# Shaping a minibinder for a Burkholderiaceae hydrolase

The target is a hydrolase from the bacterial family Burkholderiaceae, possibly a single domain of a larger protein. Its site consists of a helix and nearby loops, where aromatic and aliphatic side chains lie among charged ones.

Target sequence: MTRQVLFLDFDGVLHRGNSYLTPEGIVSSAPGRIELFEYAGILAQLLEPYPLVEVILSTDWVPKLGFEQARDALPIEHLRHRVCGSTFDSHADDVPYWLEMRRGWQVLQYVLRHGLTNWLALDDRRDGFESCRARLVDCQTMAGLGDVAVQGRLSQQCQKYFAGTA

Starting binder, 78 residues: MDREARLRYETARRRRAIGRRIIRRVIRIFRAQLRAGLATRESAREARAMIREVGRYFGLSRPEVEEFLAELDRILQE

A model of the two together, with the target as the first chain:
């Protein structure tokens, strides 16, 4: 009946630290020590009880690489299958303008546009979420979803917003 | 006006233009939701909060922000 949406960031969430676009592709902040998407399996496990949860990409990977490349970078198939869109829309947004928006505003404009009520954001950025802090499961950039306290908060929030209707 | 002052003035002007663009998008989205019968009391509060926060962040004057909020309120009267 009502959409259940997780807004998903990549950097500082699914792996520690930022990522960098190079001519050979995207690399982590410490190649050889930090593996891109090292925590994707943890997210897949945490979402397993919630088969109706859709993923909307809120990562800067989308405006930089395009939706399809960002989606396909996720290494776990059933996470990729949950992805049905992104906050950035290449037909409505231009990259310089979009990157000036604070992260919470990028998420909230999607929430408003689609009338969402059952949603969470998983992100290491807190800017722009001031009016909806309860919906943000925030990560520390150098720990990401590897932090068991964050895993616990995500589980609690999923139970609250995704365990059923109303 | 010296070079540094001119650069600060031009940067501030560009930032205000960005803020207005974001706010106009929020108002456009809200109007569409209201016309579709999907707007709620919560979505109106969120739209107002976002307009205020964007305006503050990008350096819009208080009168200009109040003008955008009045536009949102007028949409609610339609």
């Amino acid at each position: 009946m009502t959409r259940q949406v997780l807004f998903l960031d990549f950097d500082g969430v699914l792996h520690r630290g930022n990522s960098y676009l190079t001519p050979e592709g995207i690399v982590s902040s410490a190649p050889g020590r930090i593996e891109l998407f090292e925590y994707a399996g943890i997210l897949a496990q945490l979402l397993e009880p919630y088969p109706l949860v859709e993923v909307i990409l809120s990562t800067d990977w989308v405006p930089k690489l395009g939706f399809e490349q960002a989606r396909d970078a996720l290494p776990i198939e059933h996470l990729r299958h949950r992805v049905c869109g992104s906050t950035f829309d290449s037909h409505a947004d231009d990259v310089p303008y979009w990157l000036e928006m604070r992260r919470g505003w990028q998420v909230l404009q999607y929430v408003l546009r689609h009338g969402l009520t059952n949603w969470l954001a998983l992100d290491d950025r807190r800017d722009g979420f001031e009016s909806c802090r309860a919906r943000l499961v925030d990560c520390q950039t150098m720990a990401g979803l590897g932090d068991v306290a964050v895993q616990g908060r995500l589980s609690q929030q999923c139970q609250k917003y995704f365990a059923g209707t109303a | 006006m010296d070079r540094e002052a001119r650069l600060r003035y031009e940067t501030a002007r560009r930032r205000r233009a960005i803020g207005r663009r974001i706010i106009r998008r929020v108002i456009r989205i809200f109007r569409a939701q209201l016309r579709a019968g999907l707007a709620t009391r919560e979505s109106a509060r969120e739209a107002r909060a976002m307009i205020r926060e964007v305006g503050r962040y990008f350096g819009l004057s208080r009168p200009e922000v109040e003008e955008f909020l009045a536009e949102l309120d007028r949409i609610l009267q339609e």

The binder meets the site with two helices. Residues numbered above 78 always belong to the target, and all others mentioned belong to the binder. Each step mutates the best design so far, called the template. Every structure and every gain or loss described here is computed, not measured.

## Step 1: Arg25Ile, Ile29Asn and Gln33Glu

Problem: Would a variant with Arg25Ile, Ile29Asn and Gln33Glu lose its grip on the target?

Solution: Yes, its predicted grip loosens sharply, and no reliable pose emerges. In the template's first helix, Arg25 forms a salt bridge with Asp93, Ile29 rests on Leu112 and Arg113, and Gln33 touches Leu112 while hydrogen-bonding to the Arg113 backbone. Placing polar asparagine and charged glutamate near Leu112 may be costly, but the three effects cannot be separated.

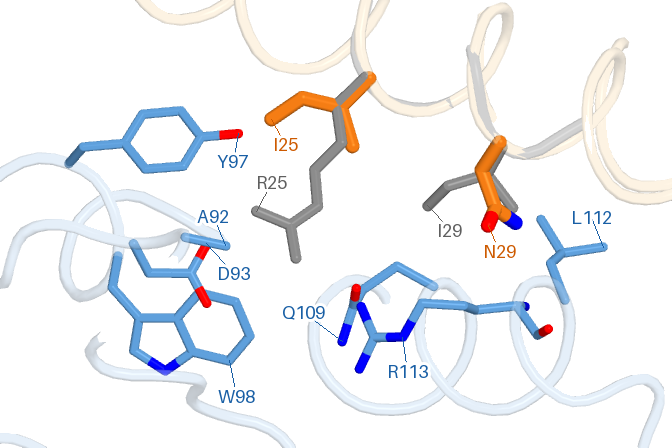
Arg25Ile and Ile29Asn on the template's pose near Asp93, Leu112 and Arg113, with old side chains gray, new ones orange and target residues blue. These views use one predicted model apiece and draw its polar contacts as dashes; a bond that most other predictions lack is treated as absent in the text.

## Step 2: Arg25Tyr and Ile29Asn

Problem: If the binder carried Arg25Tyr and Ile29Asn, would binding get stronger?

Solution: No, it is predicted to weaken greatly. The binder docks differently: Tyr25 lies against Leu108, Leu112 and Cys132, away from Asp93, and Asn29 hydrogen-bonds to the Ser131 backbone. These contacts apparently do not make up for the original arrangement, including Ile29's nonpolar packing.

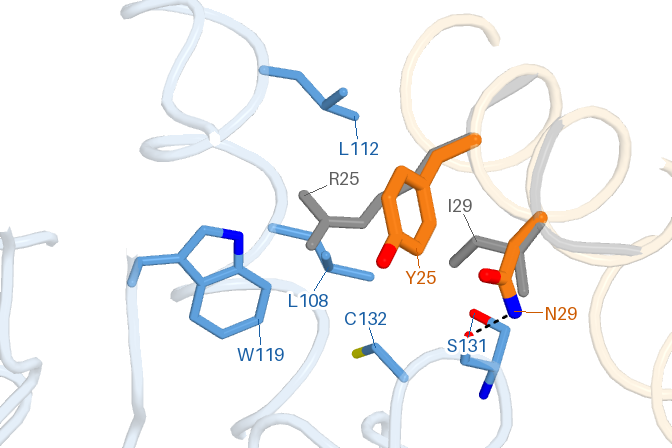
Arg25Tyr and Ile29Asn near Leu108, Leu112, Ser131 and Cys132, with the old binder overlaid on the variant's pose.

## Step 3: Gln33Trp and Glu53Lys

Problem: Would Gln33Trp with Glu53Lys help or hurt the interaction?

Solution: They hurt badly in the prediction, leaving the binder's placement uncertain. Tryptophan may be too bulky for Gln33's place beside Leu112. On the second helix, Glu53 leans on Trp105 near the like-charged Glu130, so lysine looks attractive on charge alone, but any benefit is hidden in this pair.

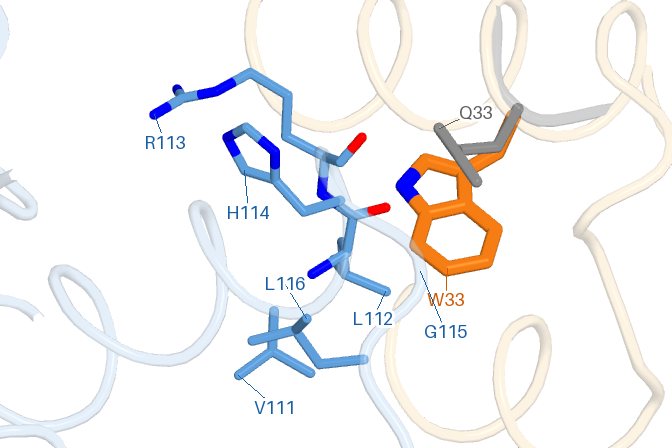
Gln33Trp on the template's pose, beside Leu112, Arg113 and Gly115.

## Step 4: Ile22Glu, Ile29Tyr and Val54Phe

Problem: Would Ile22Glu, Ile29Tyr and Val54Phe together loosen the binder's hold?

Solution: Yes, the modelled hold is far weaker, with no dependable pose. All three replace branched nonpolar contacts: Ile22 on Tyr97 and Met101, Ile29 on Leu112 and Arg113, and Val54 on Trp105. Burying a charge or crowding in larger rings could each spoil the fit.

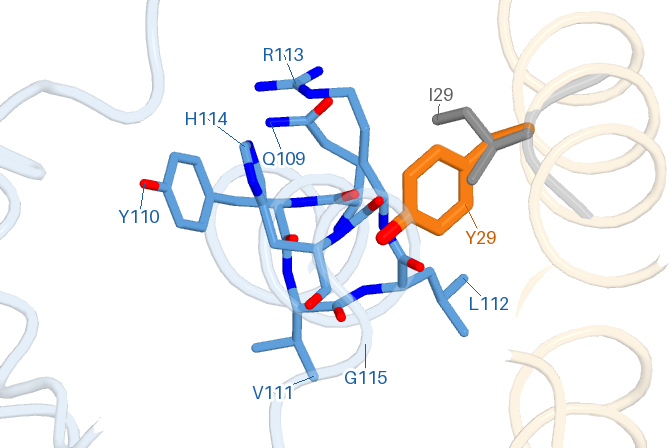
Ile29Tyr on the template's pose, near Gln109, Leu112 and Arg113.

## Step 5: Glu42Ala

Problem: Would Glu42Ala strengthen binding?

Solution: No, computed binding weakens instead. Glu42, on the second helix, only grazes Arg135, and alanine keeps no lasting contact. Elsewhere, Gln33 loses its hydrogen bond to the Arg113 backbone. A lost attraction to Arg135 may contribute, though so light a contact does not fully explain the result.

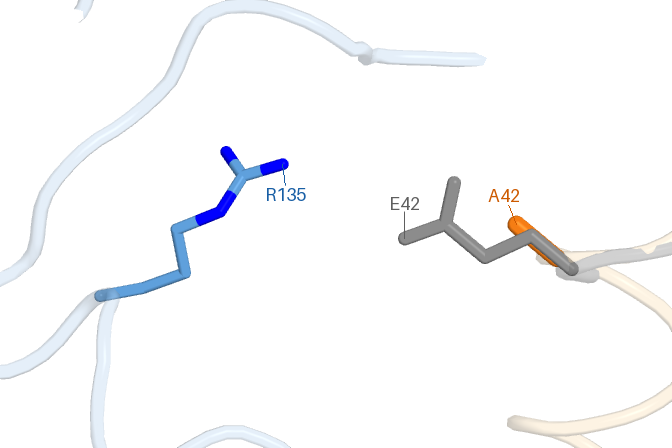
Glu42Ala and the target's Arg135.

## Step 6: Ile29Tyr and Tyr57Asp

Problem: Would Ile29Tyr with Tyr57Asp help or hurt?

Solution: The pair is predicted to hurt severely. The binder shifts, and Tyr29 meets Met101, Trp105 and Gln109 instead of Leu112 and Arg113. Tyr57's packing against Arg102 and Trp105 gives way to an aspartate near the negative Glu100. Ile18 also leaves Glu100, and Ile22 leaves Met101. Trading a ring for a repelling charge is a plausible cause, although Tyr29 may share the blame.

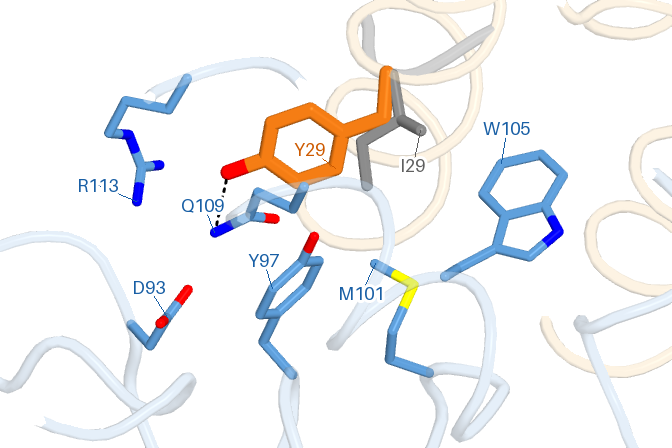
Ile29Tyr near Met101, Trp105 and Gln109, with the old binder overlaid on the variant's pose.

## Step 7: Val54Thr

Problem: Would the Val54Thr variant lose its grip?

Solution: Yes, its predicted grip falls steeply, and no trustworthy pose remains. Threonine has nearly valine's shape but swaps a methyl group for a hydroxyl. Since Val54 sits against Trp105, this lone mutation suggests that the position needs a nonpolar surface.

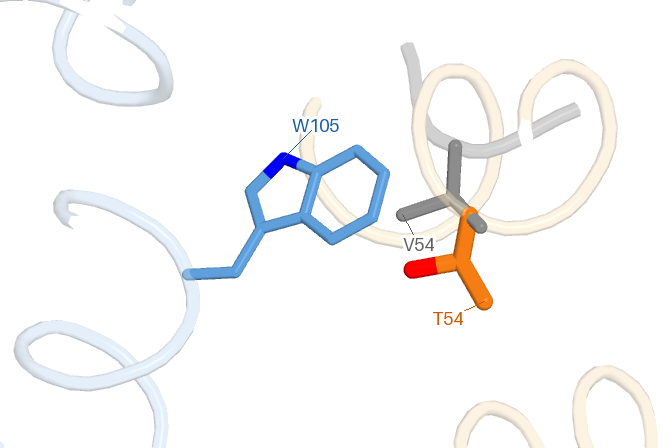
Val54Thr beside the target's Trp105.

## Step 8: Leu7Tyr and Gln33Leu

Problem: If the binder carried Leu7Tyr and Gln33Leu, would it bind more strongly?

Solution: Yes, binding is predicted to strengthen, and this variant becomes the template. Leu33 keeps the contact with Leu112 but gives up glutamine's hydrogen bond, while Glu53 slips off Trp105. Position 7 makes no stable target contact before or after. Pairing leucine with leucine is a reasonable explanation, but an indirect contribution from Tyr7 cannot be excluded.

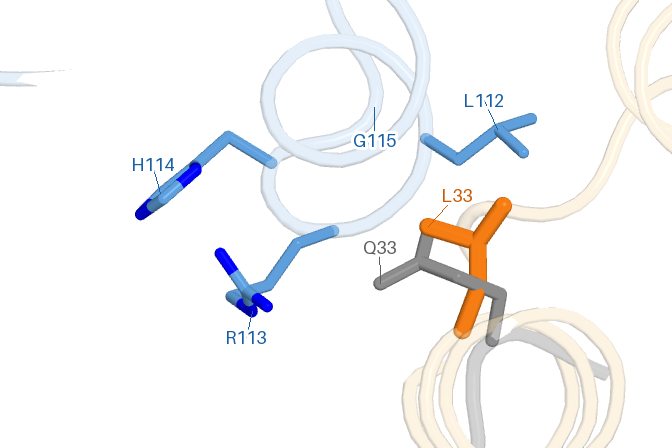
Gln33Leu beside Leu112 and Arg113.

## Step 9: Arg15Ala, Glu46Asp and Met50Gln

Problem: Would Arg15Ala, Glu46Asp and Met50Gln help or hurt the interaction?

Solution: They hurt greatly in the model, which finds no convincing pose. In the template, Arg15 only brushes Glu100, and Glu46 brushes Leu108 and Leu112. Met50 is more engaged, lying across Trp105, Leu108 and Gln109. A polar amide there is the likeliest problem, though it is not tested alone.

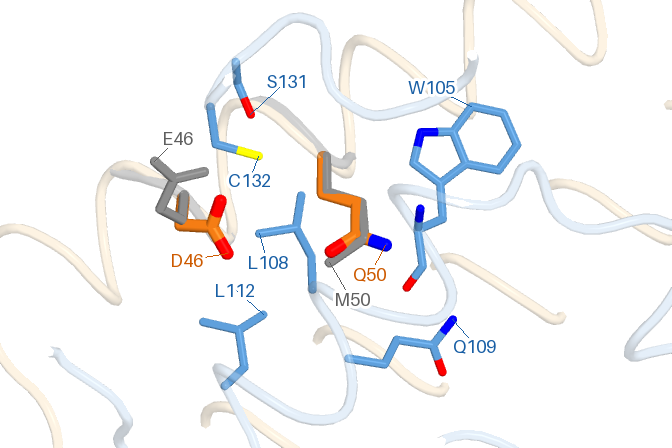
Met50Gln and Glu46Asp on the template's pose, near Trp105, Leu108, Gln109 and Leu112.

## Step 10: Met50Leu

Problem: Would Met50Leu loosen the binder's hold?

Solution: Yes, the computed hold loosens. Leucine still meets Trp105 but no longer reaches Leu108 or Gln109. Being nonpolar seems insufficient here: methionine's longer, flexible chain probably covers ground that branched leucine cannot.

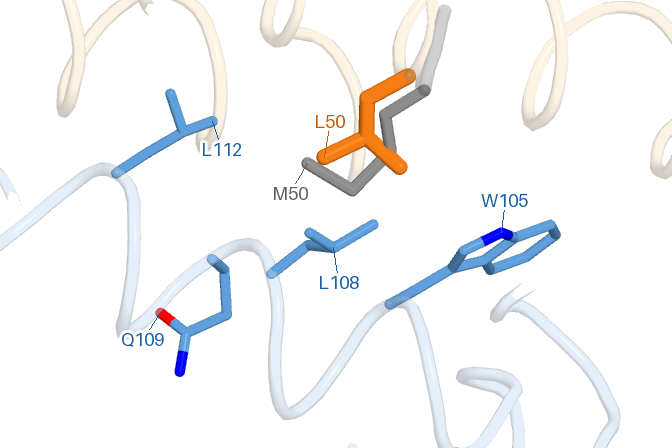
Met50Leu near Trp105, Leu108 and Gln109.

## Step 11: Ile18Tyr, Arg25Lys and Met50Leu

Problem: Would Ile18Tyr, Arg25Lys and Met50Leu make binding stronger?

Solution: No, predicted binding is much weaker, and the pose is unresolved. Met50Leu alone costs less, so the other mutations probably add to the damage. Tyrosine brings bulk where Ile18 rests on Glu100. Lysine keeps Arg25's positive charge near Arg113 but may not reproduce its bonds to Asp93 and Gln109.

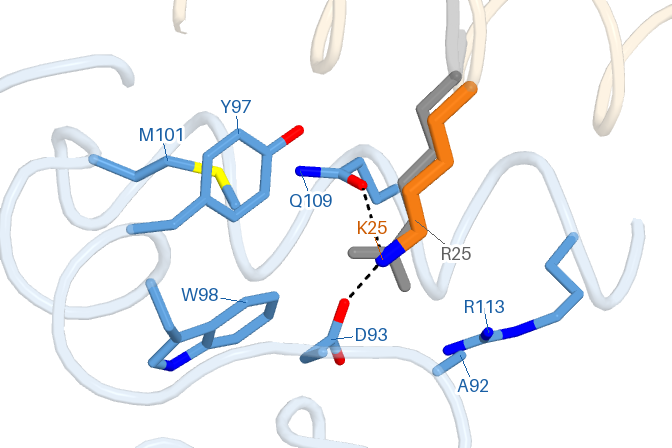
Arg25Lys near Asp93, Gln109 and Arg113.

## Step 12: Arg15Lys, Glu46Pro and Ala47Val

Problem: Would Arg15Lys, Glu46Pro and Ala47Val help or hurt?

Solution: They are predicted to hurt heavily, with no credible docking. The original residues touch the target only lightly, Arg15 at Glu100, Glu46 at Leu108 and Leu112, and Ala47 at Leu112, so lost contacts explain little. Proline lacks a backbone amide hydrogen and valine is a poor helix former, so the second helix may be distorted.

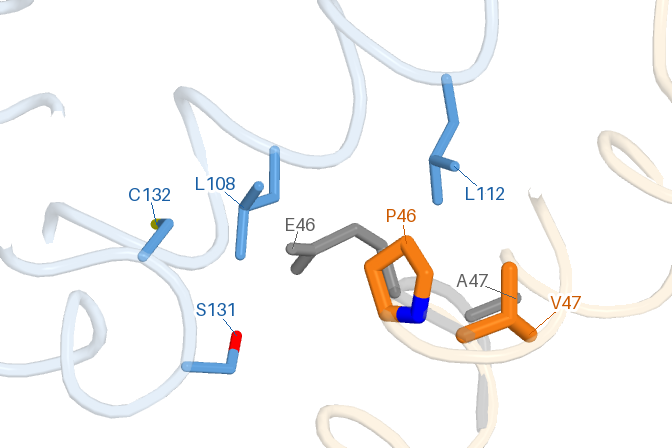
Glu46Pro and Ala47Val near Leu108 and Leu112.

## Step 13: Ile18Thr and Glu42Lys

Problem: Would a variant with Ile18Thr and Glu42Lys lose its grip?

Solution: Yes, its modelled grip loosens drastically, and it adopts another pose. Thr18 has no lasting contact to replace Ile18's packing on Glu100. In this template Glu42 forms a salt bridge with Arg135, whereas Lys42 settles against Glu130. Either the lost packing or the reversed charge could displace the binder.

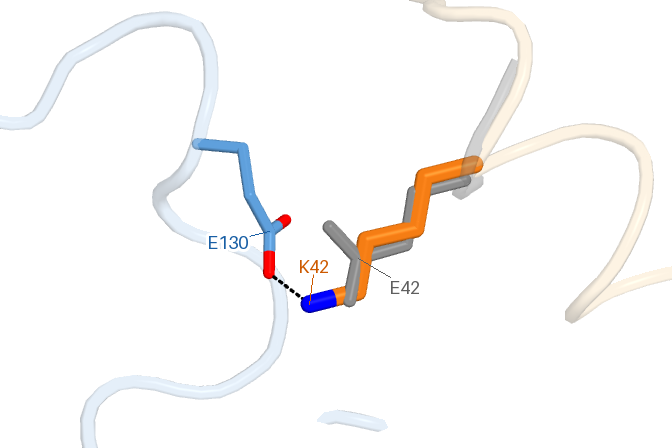
Glu42Lys near Glu130, with the old binder overlaid on the variant's pose.

## Step 14: Arg25Gln

Problem: If the binder carried Arg25Gln, would binding get stronger?

Solution: Yes, predicted binding strengthens, and the variant becomes the template. Arg25 pairs with Asp93 and hydrogen-bonds to Gln109, but also sits near the positive Arg113. Gln25 merely grazes Gln109 and Arg113, and Arg21's salt bridge to Asp94 disappears too. Relief of repulsion may outweigh those losses. Neutral isoleucine and tyrosine fare poorly here in earlier steps, but both come with Ile29Asn, which could mask a benefit.

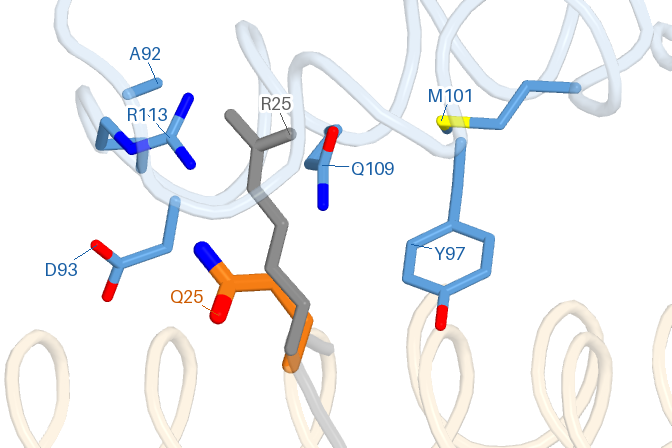
Arg25Gln near Asp93, Gln109 and Arg113.

## Step 15: Gly19Ala, Arg28Lys and Glu46Leu

Problem: Would Gly19Ala, Arg28Lys and Glu46Leu help or hurt the interaction?

Solution: They are predicted to help, and all three are kept. Leu46 packs against Leu108, which glutamate only skims. Met50 gains contact with Leu108 and Arg45 hydrogen-bonds to the Ser131 backbone, while the Glu42 salt bridge to Arg135 is lost. Ala19 stays off the target but may steady the first helix, and Lys28 just reaches Asp93. Better nonpolar cover of Leu108 is a plausible reason, though no mutation can be credited alone.

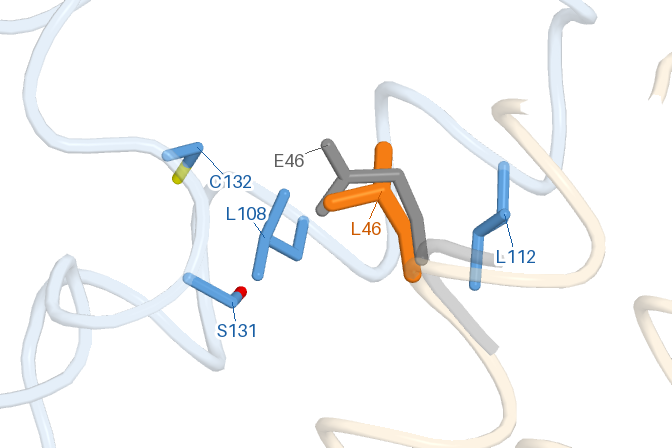
Glu46Leu near Leu108, Leu112, Ser131 and Cys132.

## The final design

The best design comes from step 15 and carries Leu7Tyr, Gly19Ala, Arg25Gln, Arg28Lys, Gln33Leu and Glu46Leu. It is predicted to bind far better than the starting binder, with a confidently modelled interface.

Final sequence: MDREARYRYETARRRRAIARRIIRQVIKIFRALLRAGLATRESARLARAMIREVGRYFGLSRPEVEEFLAELDRILQE

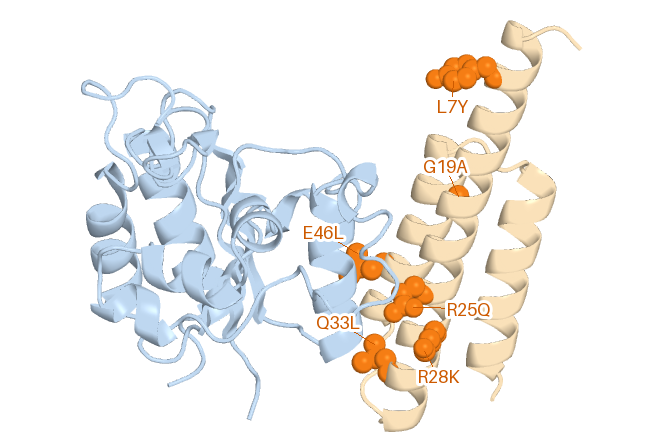
The final complex, with the target pale blue, the binder pale orange and side chains that differ from the start as orange spheres.

## What this target wants

The predictions favor a largely nonpolar surface around the target's Trp105, supplied by binder residues Met50, Val54, Tyr57 and Phe58, with Glu53 alongside. Position 54 does best small and nonpolar, and position 50 long and flexible. On the first helix, Ile18 and Ile22 cover Tyr97, Glu100 and Met101, with Arg21 also resting on Tyr97, while Ile29 lies across Gln109, Leu112 and Arg113.

At the edges, the models favor neutral glutamine over arginine at position 25, and glutamate over alanine at 42. Leucines at 33 and 46, near Leu112 and Leu108, also appear suitable, though each arrives with other mutations.

The clearest mutations to avoid are threonine at 54 and leucine at 50. Combined mutations also caution against charges or larger rings in place of the packed isoleucines, aspartate at 57, and proline within the second helix. Salt bridges and hydrogen bonds are not always worth protecting, since the predicted gains here come despite losing them.